Q: What surface does this nanobody cover on its target, muconolactone Delta-isomerase from Comamonadaceae?

The target is: MQFIVDILPNFPHDWSKEKLTEMLRLETEAAMDLMDQGVLLRIDRVVGRGGNISLWQAASPEQLDAALQSLPMAPYIRIQVTPIMKHRVQIAYEARLAQRAR

The starting binder is: QVKLEESGGGLVQAGGSLRLSCAASGSTDERMFQGWFRQAPGKEREFVADIEVEIGYTYYADSVKGRFTIYRDNYKNTVYLQMNSLKPEDTAVYYCNAGPMEDDWTYWGQGTQVTVSS

A: It covers a target helix bearing Lys17, Leu20, Thr21 and Leu24, the hydrophobic Pro9 and Phe11, and a stretch from Arg45 to Asn52. Numbering runs sequentially along each chain, without an antibody scheme. All structures and binding effects here are computed, not measured.

Q: Could Tyr57→Val/Pro100→Leu/Met101→Phe weaken the interaction with the target?

A: Yes, it is predicted to weaken it greatly, so the start remains the running best. In CDR2, Tyr57 lies against target Phe11, Pro12 and Leu20 and hydrogen-bonds to the backbone there, while the two CDR3 residues make no lasting contact. The variant cannot be placed reliably, and no single edit can be blamed.

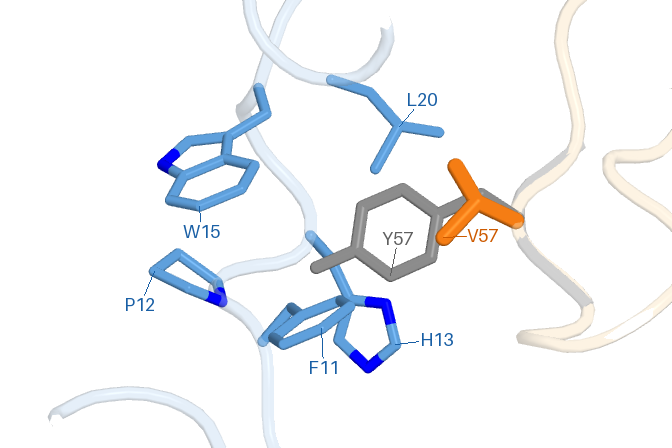
Tyr57→Val overlaid on the earlier pose near target Phe11, Pro12 and Leu20, with the old side chain gray, the new orange and target residues blue. Here and below, any dashes link polar atoms that lie close in one sampled model; a bond that most other predictions lack is treated as absent in the text.

Q: Does the Glu52→Asn/Glu54→Lys/Tyr59→Ser variant enhance binding?

A: No, predicted binding drops sharply. Originally, these CDR2 residues meet target Leu20 and Leu24 (Glu52), Gly51 and Asn52 (Glu54), and Ser16, Lys17 and Leu20 (Tyr59). The new arrangement is uncertain, but losing two acids and adding a lysine may suit this positively charged site poorly.

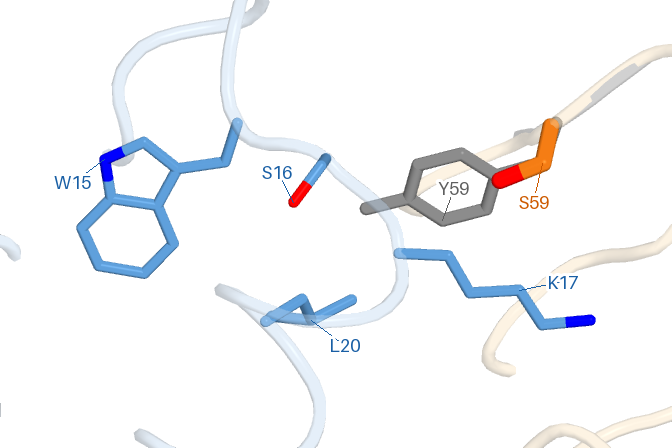
Tyr59→Ser overlaid on the earlier pose near target Trp15, Ser16, Lys17 and Leu20.

Q: If Phe33→Trp/Ile55→Tyr/Met101→Phe went into the binder, would the complex be more or less stable?

A: More stable, by prediction, and this becomes the running best. Trp33 in CDR1 keeps the contacts with target Lys17 and Leu20. Tyr55 in CDR2 retains target Pro9 and Leu24 and trades Phe11 for Gly51, while binder Phe101 finds no regular partner. The larger rings may fill the interface better, though this design cannot divide the credit.

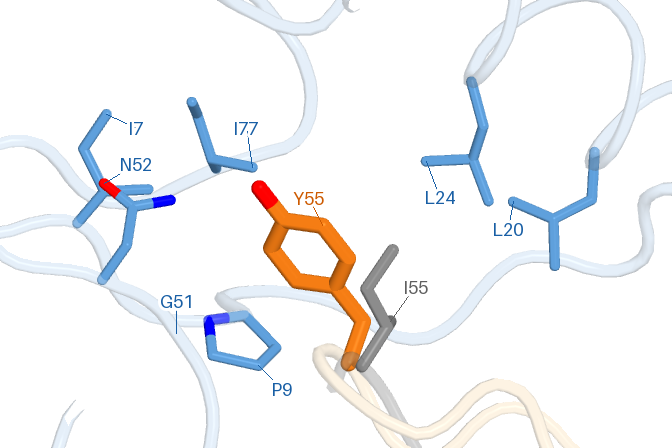
Ile55→Tyr among target Pro9, Leu24, Gly51 and Asn52.

Q: Determine whether binding rises after Val53→Thr.

A: No, predicted binding stays about flat, so Val53 is kept. This CDR2 valine only grazes target Arg45, whereas threonine makes a backbone hydrogen bond to it. Elsewhere, binder Trp33 gains a hydrogen bond and framework Asn74 loses contacts, so the changes may cancel.

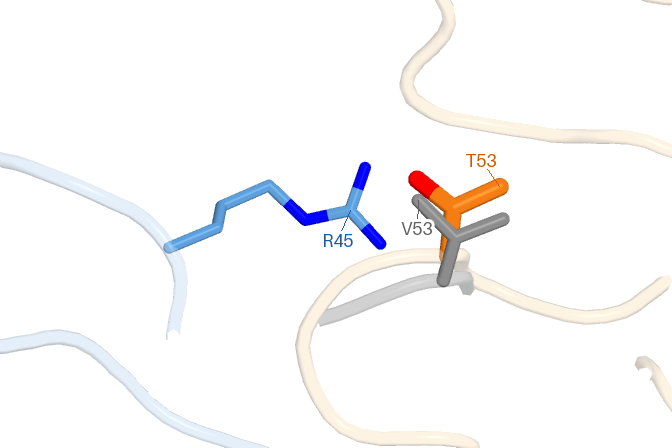
Val53→Thr beside target Arg45.

Q: Would Asp29→Ser/Val53→Gly/Glu54→Met strengthen how the binder grips the target?

A: No, the predicted grip is far weaker, and its geometry is unresolved. The edits remove the salt bridge from CDR1's Asp29 to target Arg45, along with a second nearby acid. Glycine may also loosen CDR2.

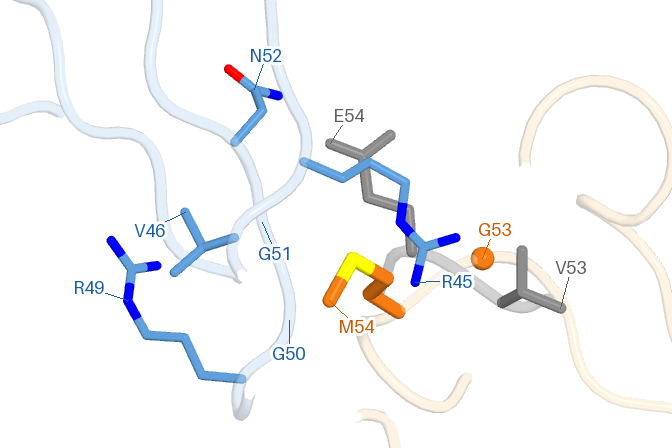
Glu54→Met/Val53→Gly overlaid on the earlier pose near target Arg45, Gly51 and Asn52.

Q: Could Gly99→Glu weaken the interaction?

A: Unlikely; it is predicted to strengthen it, and it joins the running best. Gly99 in CDR3 has no consistent partner, but glutamate forms a salt bridge with target Lys17, which already pairs with binder Asp50. That added attraction probably explains the gain, even though binder Asp29 loses its bridge to target Arg45 in this model.

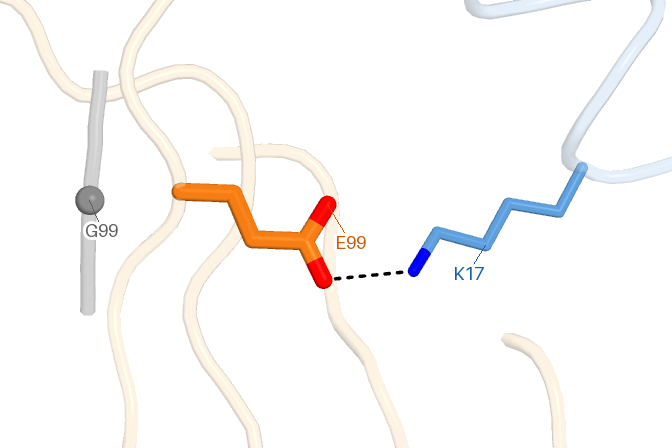
Gly99→Glu beside target Lys17.

Q: Does the Tyr59→Ser variant enhance binding?

A: No, it greatly reduces predicted binding. Tyr59 hydrogen-bonds to the backbone of target Trp15 and Ser16 and rests against Ser16 and Lys17. Serine keeps none of this, presumably because its hydroxyl cannot reach as far without the ring.

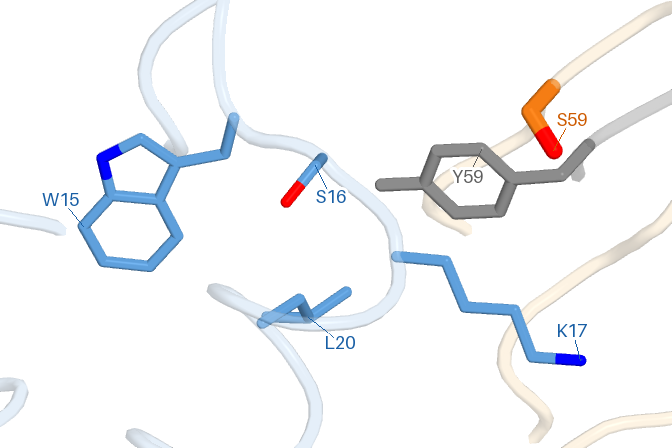
Tyr59→Ser near target Trp15, Ser16 and Lys17.

Q: With Trp33→Gly/Asp50→Asn/Glu54→Leu, would the complex be more or less stable?

A: Far less stable in the prediction, with no dependable bound structure. Glycine removes the ring covering target Lys17 and Leu20, asparagine removes a CDR2 charge paired with that lysine, and leucine's side chain cannot hydrogen-bond to target Asn52. Any of these losses could matter.

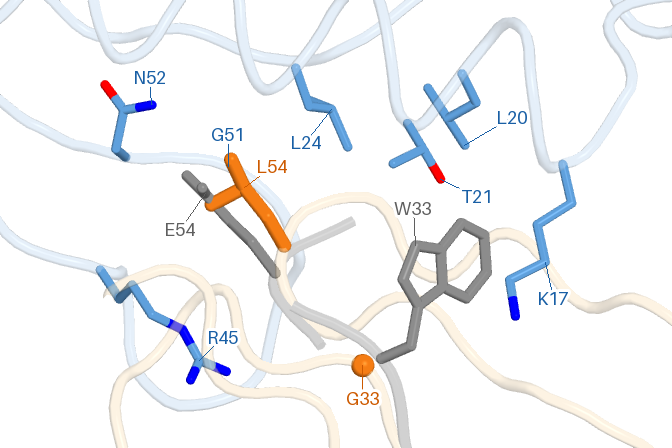
Glu54→Leu/Trp33→Gly overlaid on the earlier pose near target Lys17, Leu20, Arg45 and Asn52.

Q: Determine whether binding rises after Tyr57→Val alone.

A: Yes, computed binding rises, and the edit is carried forward. Valine still touches target Phe11 and Leu20 but gives up Pro9 and the hydrogen bond to Phe11's backbone. Binder Tyr59 gains a bond to the backbone of target Lys17, so a smaller neighbour may let it settle. The earlier loss involving Val57 probably reflects the accompanying edits or the different background.

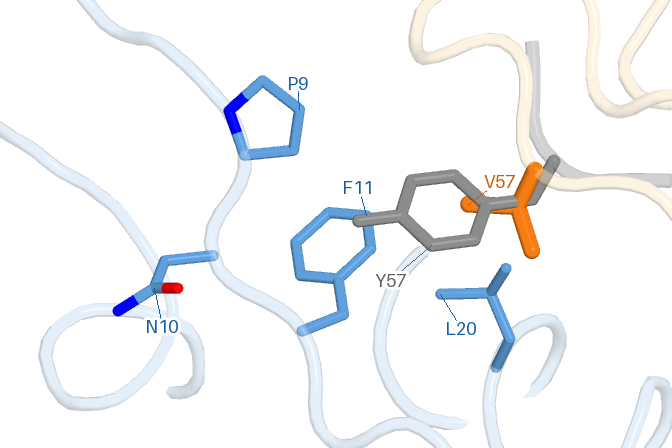
Tyr57→Val near target Pro9, Phe11 and Leu20.

Q: Would Glu54→Asp/Gly56→Phe/Phe101→Asn strengthen the grip?

A: Yes, modelled binding strengthens, making this the running best. Asp54 loses glutamate's hydrogen bond to target Asn52 but forms a salt bridge with Arg45 and keeps the backbone pairing with Gly51. In CDR2, Phe56 covers target Arg49 and Gly50, which glycine leaves untouched. Asn101 makes a backbone hydrogen bond to target Arg25, which phenylalanine only brushes. All three may contribute.

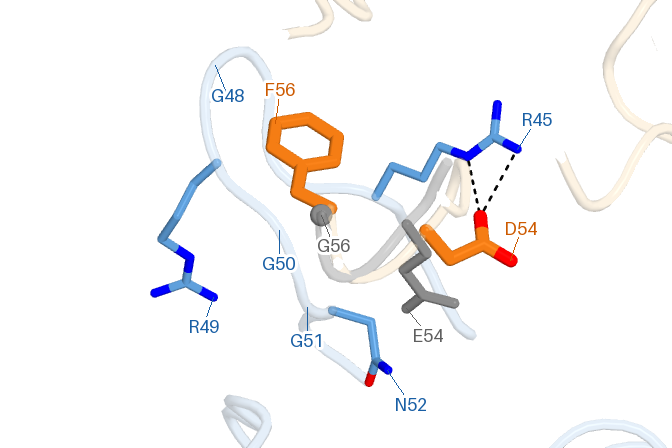
Glu54→Asp/Gly56→Phe near target Arg45, Arg49, Gly50 and Gly51.

Q: Could Met32→Gly/Trp33→Tyr/Asp54→Glu weaken the interaction?

A: Yes, it is expected to weaken it. Gly32 in CDR1 loses methionine's contacts with target Thr21 and Leu24. Tyr33 holds target Lys17 and Thr21 but loses Leu20, and Glu54 exchanges the bridge to target Arg45 for a hydrogen bond to Asn52. Reduced hydrophobic cover and lost charge pairing are both plausible causes.

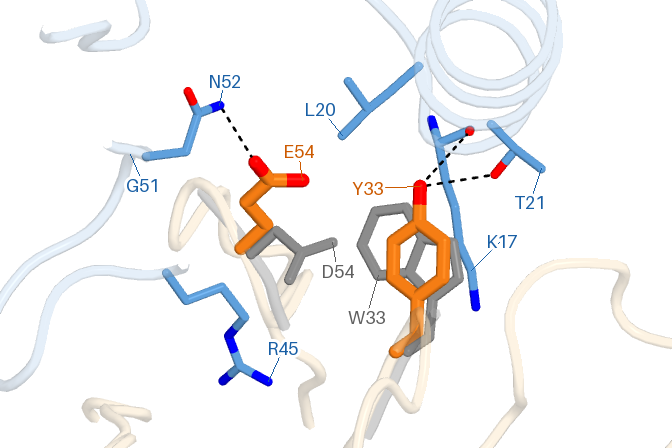
Trp33→Tyr/Asp54→Glu near target Lys17, Leu20, Thr21, Arg45 and Asn52.

Q: Does the Glu30→Ser/Gln34→Ile/Asp54→Thr variant enhance binding?

A: No, predicted binding is much lower. Thr54 keeps the backbone bond to target Gly51 but has no charge to offer Arg45. That is the likeliest cause, since CDR1 positions 30 and 34 engage nothing consistently before or after, though they could affect the loop's shape.

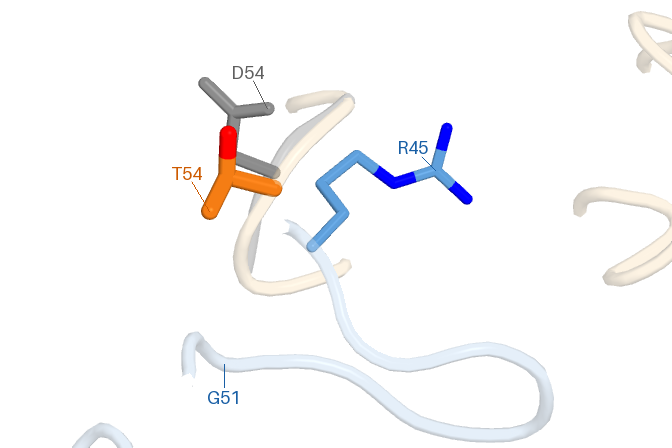
Asp54→Thr beside target Arg45 and Gly51.

Q: If Tyr55→Ile went into the binder, would the complex be more or less stable?

A: Much less stable, as modelled. Isoleucine keeps target Pro9, Phe11 and Leu24 and adds Leu20, but loses Gly51 and the hydrogen bond that tyrosine now makes to Asn52. Binder Asn74 and Asn101 also lose hydrogen bonds. This spot seems to reward tyrosine's reach and polar tip as well as its hydrophobic surface.

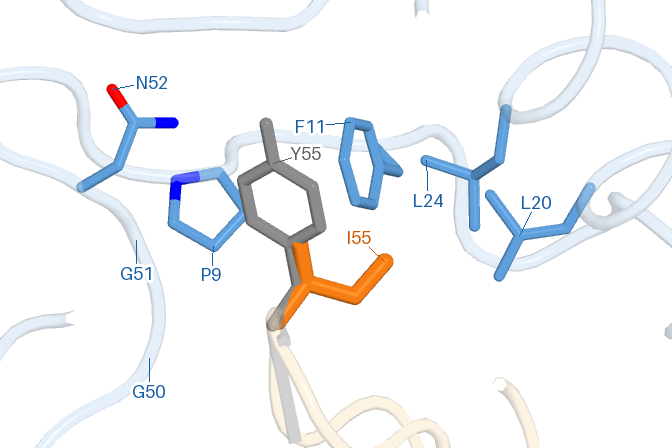
Tyr55→Ile among target Pro9, Phe11, Leu20, Leu24 and Asn52.

Q: Determine whether binding rises after Tyr59→Ser on the current running best.

A: No, predicted binding falls, though less steeply than before. Tyrosine here lies along target Trp15, Ser16 and Lys17 and bonds to the backbone, and serine again loses it all. The ring appears useful in both backgrounds.

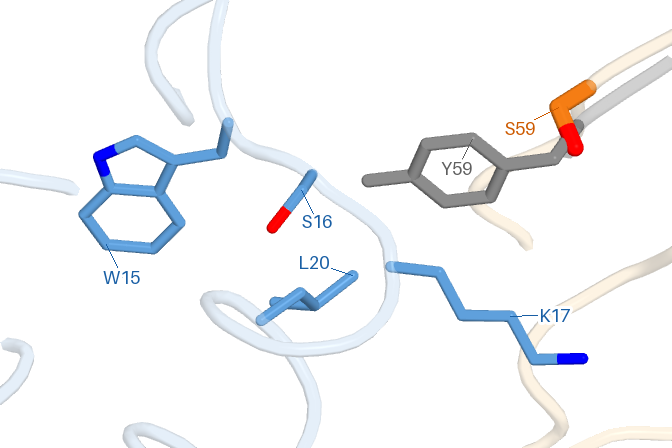
Tyr59→Ser beside target Trp15, Ser16 and Lys17.

Q: Would Asp54→Tyr strengthen the grip?

A: No, it greatly weakens the computed grip. Tyrosine leans against target Arg45 and preserves the backbone bond to Gly51, but the salt bridge goes, as does the contact between framework Tyr75 and target Val47. Bulk apparently cannot replace charge here.

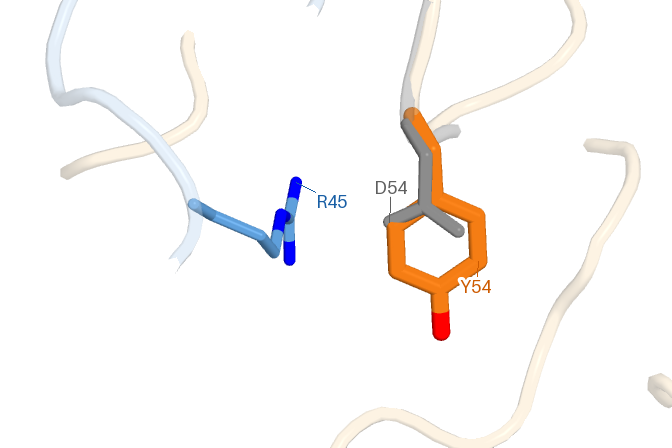
Asp54→Tyr beside target Arg45.

Q: Could Glu99→Asp weaken the interaction?

A: Unlikely; predicted binding stays similar, and Glu99 remains. Both acids form the salt bridge with target Lys17, perhaps because the flexible lysine accommodates either length.

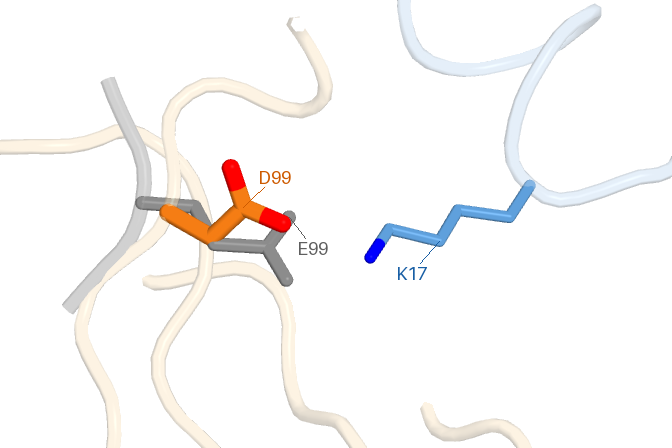
Glu99→Asp beside target Lys17.

Q: Does the Met32→Leu/Asp54→Glu/Phe56→Gly variant enhance binding?

A: No, it reduces predicted binding. Leu32 preserves the contacts with target Thr21 and Leu24. Glu54 again reaches target Asn52 instead of bridging to Arg45, and Gly56 uncovers target Arg49 and Gly50. The CDR2 edits look more responsible, although neither is isolated.

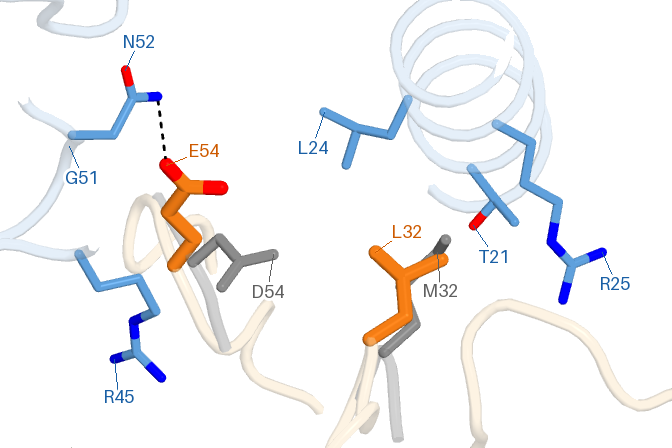
Asp54→Glu/Met32→Leu near target Thr21, Leu24, Arg45 and Asn52.

Q: With Asp54→Gln, would the complex be more or less stable?

A: Far less stable, according to the prediction. Glutamine touches target Arg45 and keeps the backbone bond to Gly51, but a neutral amide cannot form the salt bridge. Binder Asn74, Tyr75 and Asn101 lose contacts too, suggesting that aspartate helps seat the wider interface.

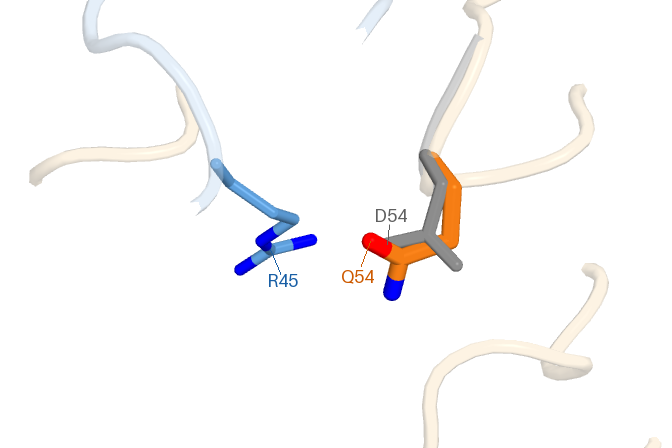
Asp54→Gln beside target Arg45.

Q: Determine whether binding rises after Trp33→Arg.

A: No, computed binding falls steeply. Arginine keeps contact with target Lys17 and Thr21 and even bonds to the lysine's backbone, but loses Leu20. A positive charge beside that lysine is probably a poor substitute for a broad hydrophobic ring.

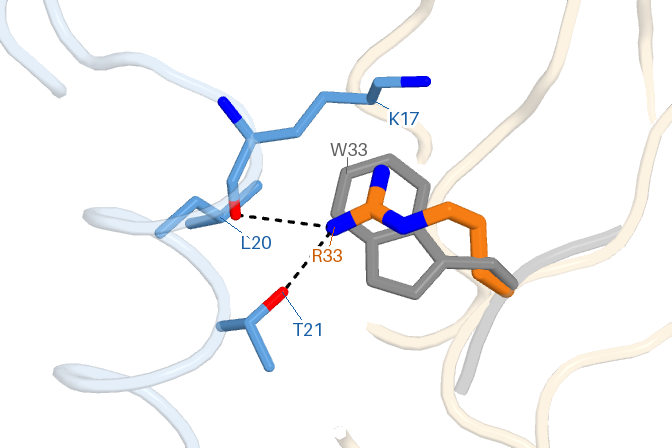
Trp33→Arg near target Lys17, Leu20 and Thr21.

Q: Which design is best overall?

A: The one carrying Phe33→Trp/Glu54→Asp/Ile55→Tyr/Gly56→Phe/Tyr57→Val/Gly99→Glu/Met101→Asn. It is predicted to bind far better than the start, and its interface is modelled with confidence.

Its sequence is: QVKLEESGGGLVQAGGSLRLSCAASGSTDERMWQGWFRQAPGKEREFVADIEVDYFVTYYADSVKGRFTIYRDNYKNTVYLQMNSLKPEDTAVYYCNAEPNEDDWTYWGQGTQVTVSS

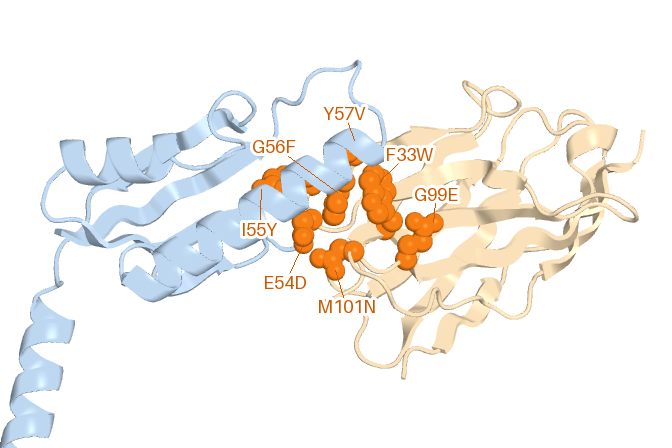
The whole final complex, with the target pale blue, the binder pale orange and side chains that differ from the start as orange spheres.

Q: What does this target want from a binder?

A: The predictions favor acids facing its positive residues, with aromatic side chains covering the surface between them. Target Lys17 pairs with binder Asp50 and either acid at position 99. Target Arg45 pairs with binder Asp29 and Asp54 in the final model. At position 54, aspartate is favored over neutral residues and apparently over glutamate, although that comparison always involves other edits.

On the binder, the predictions also favor Trp33 over target Lys17 and Leu20, Tyr55 linking the hydrophobic patch to target Asn52, and Tyr59 reaching the backbone of target Trp15 and Ser16. Compact valine suits position 57. A hydrophobic residue at 32, Phe56 and Asn101 look helpful, but their support comes only from combined edits.

The changes to avoid are removing the charge at binder position 54, shrinking the tyrosines at 55 and 59, and putting arginine at 33.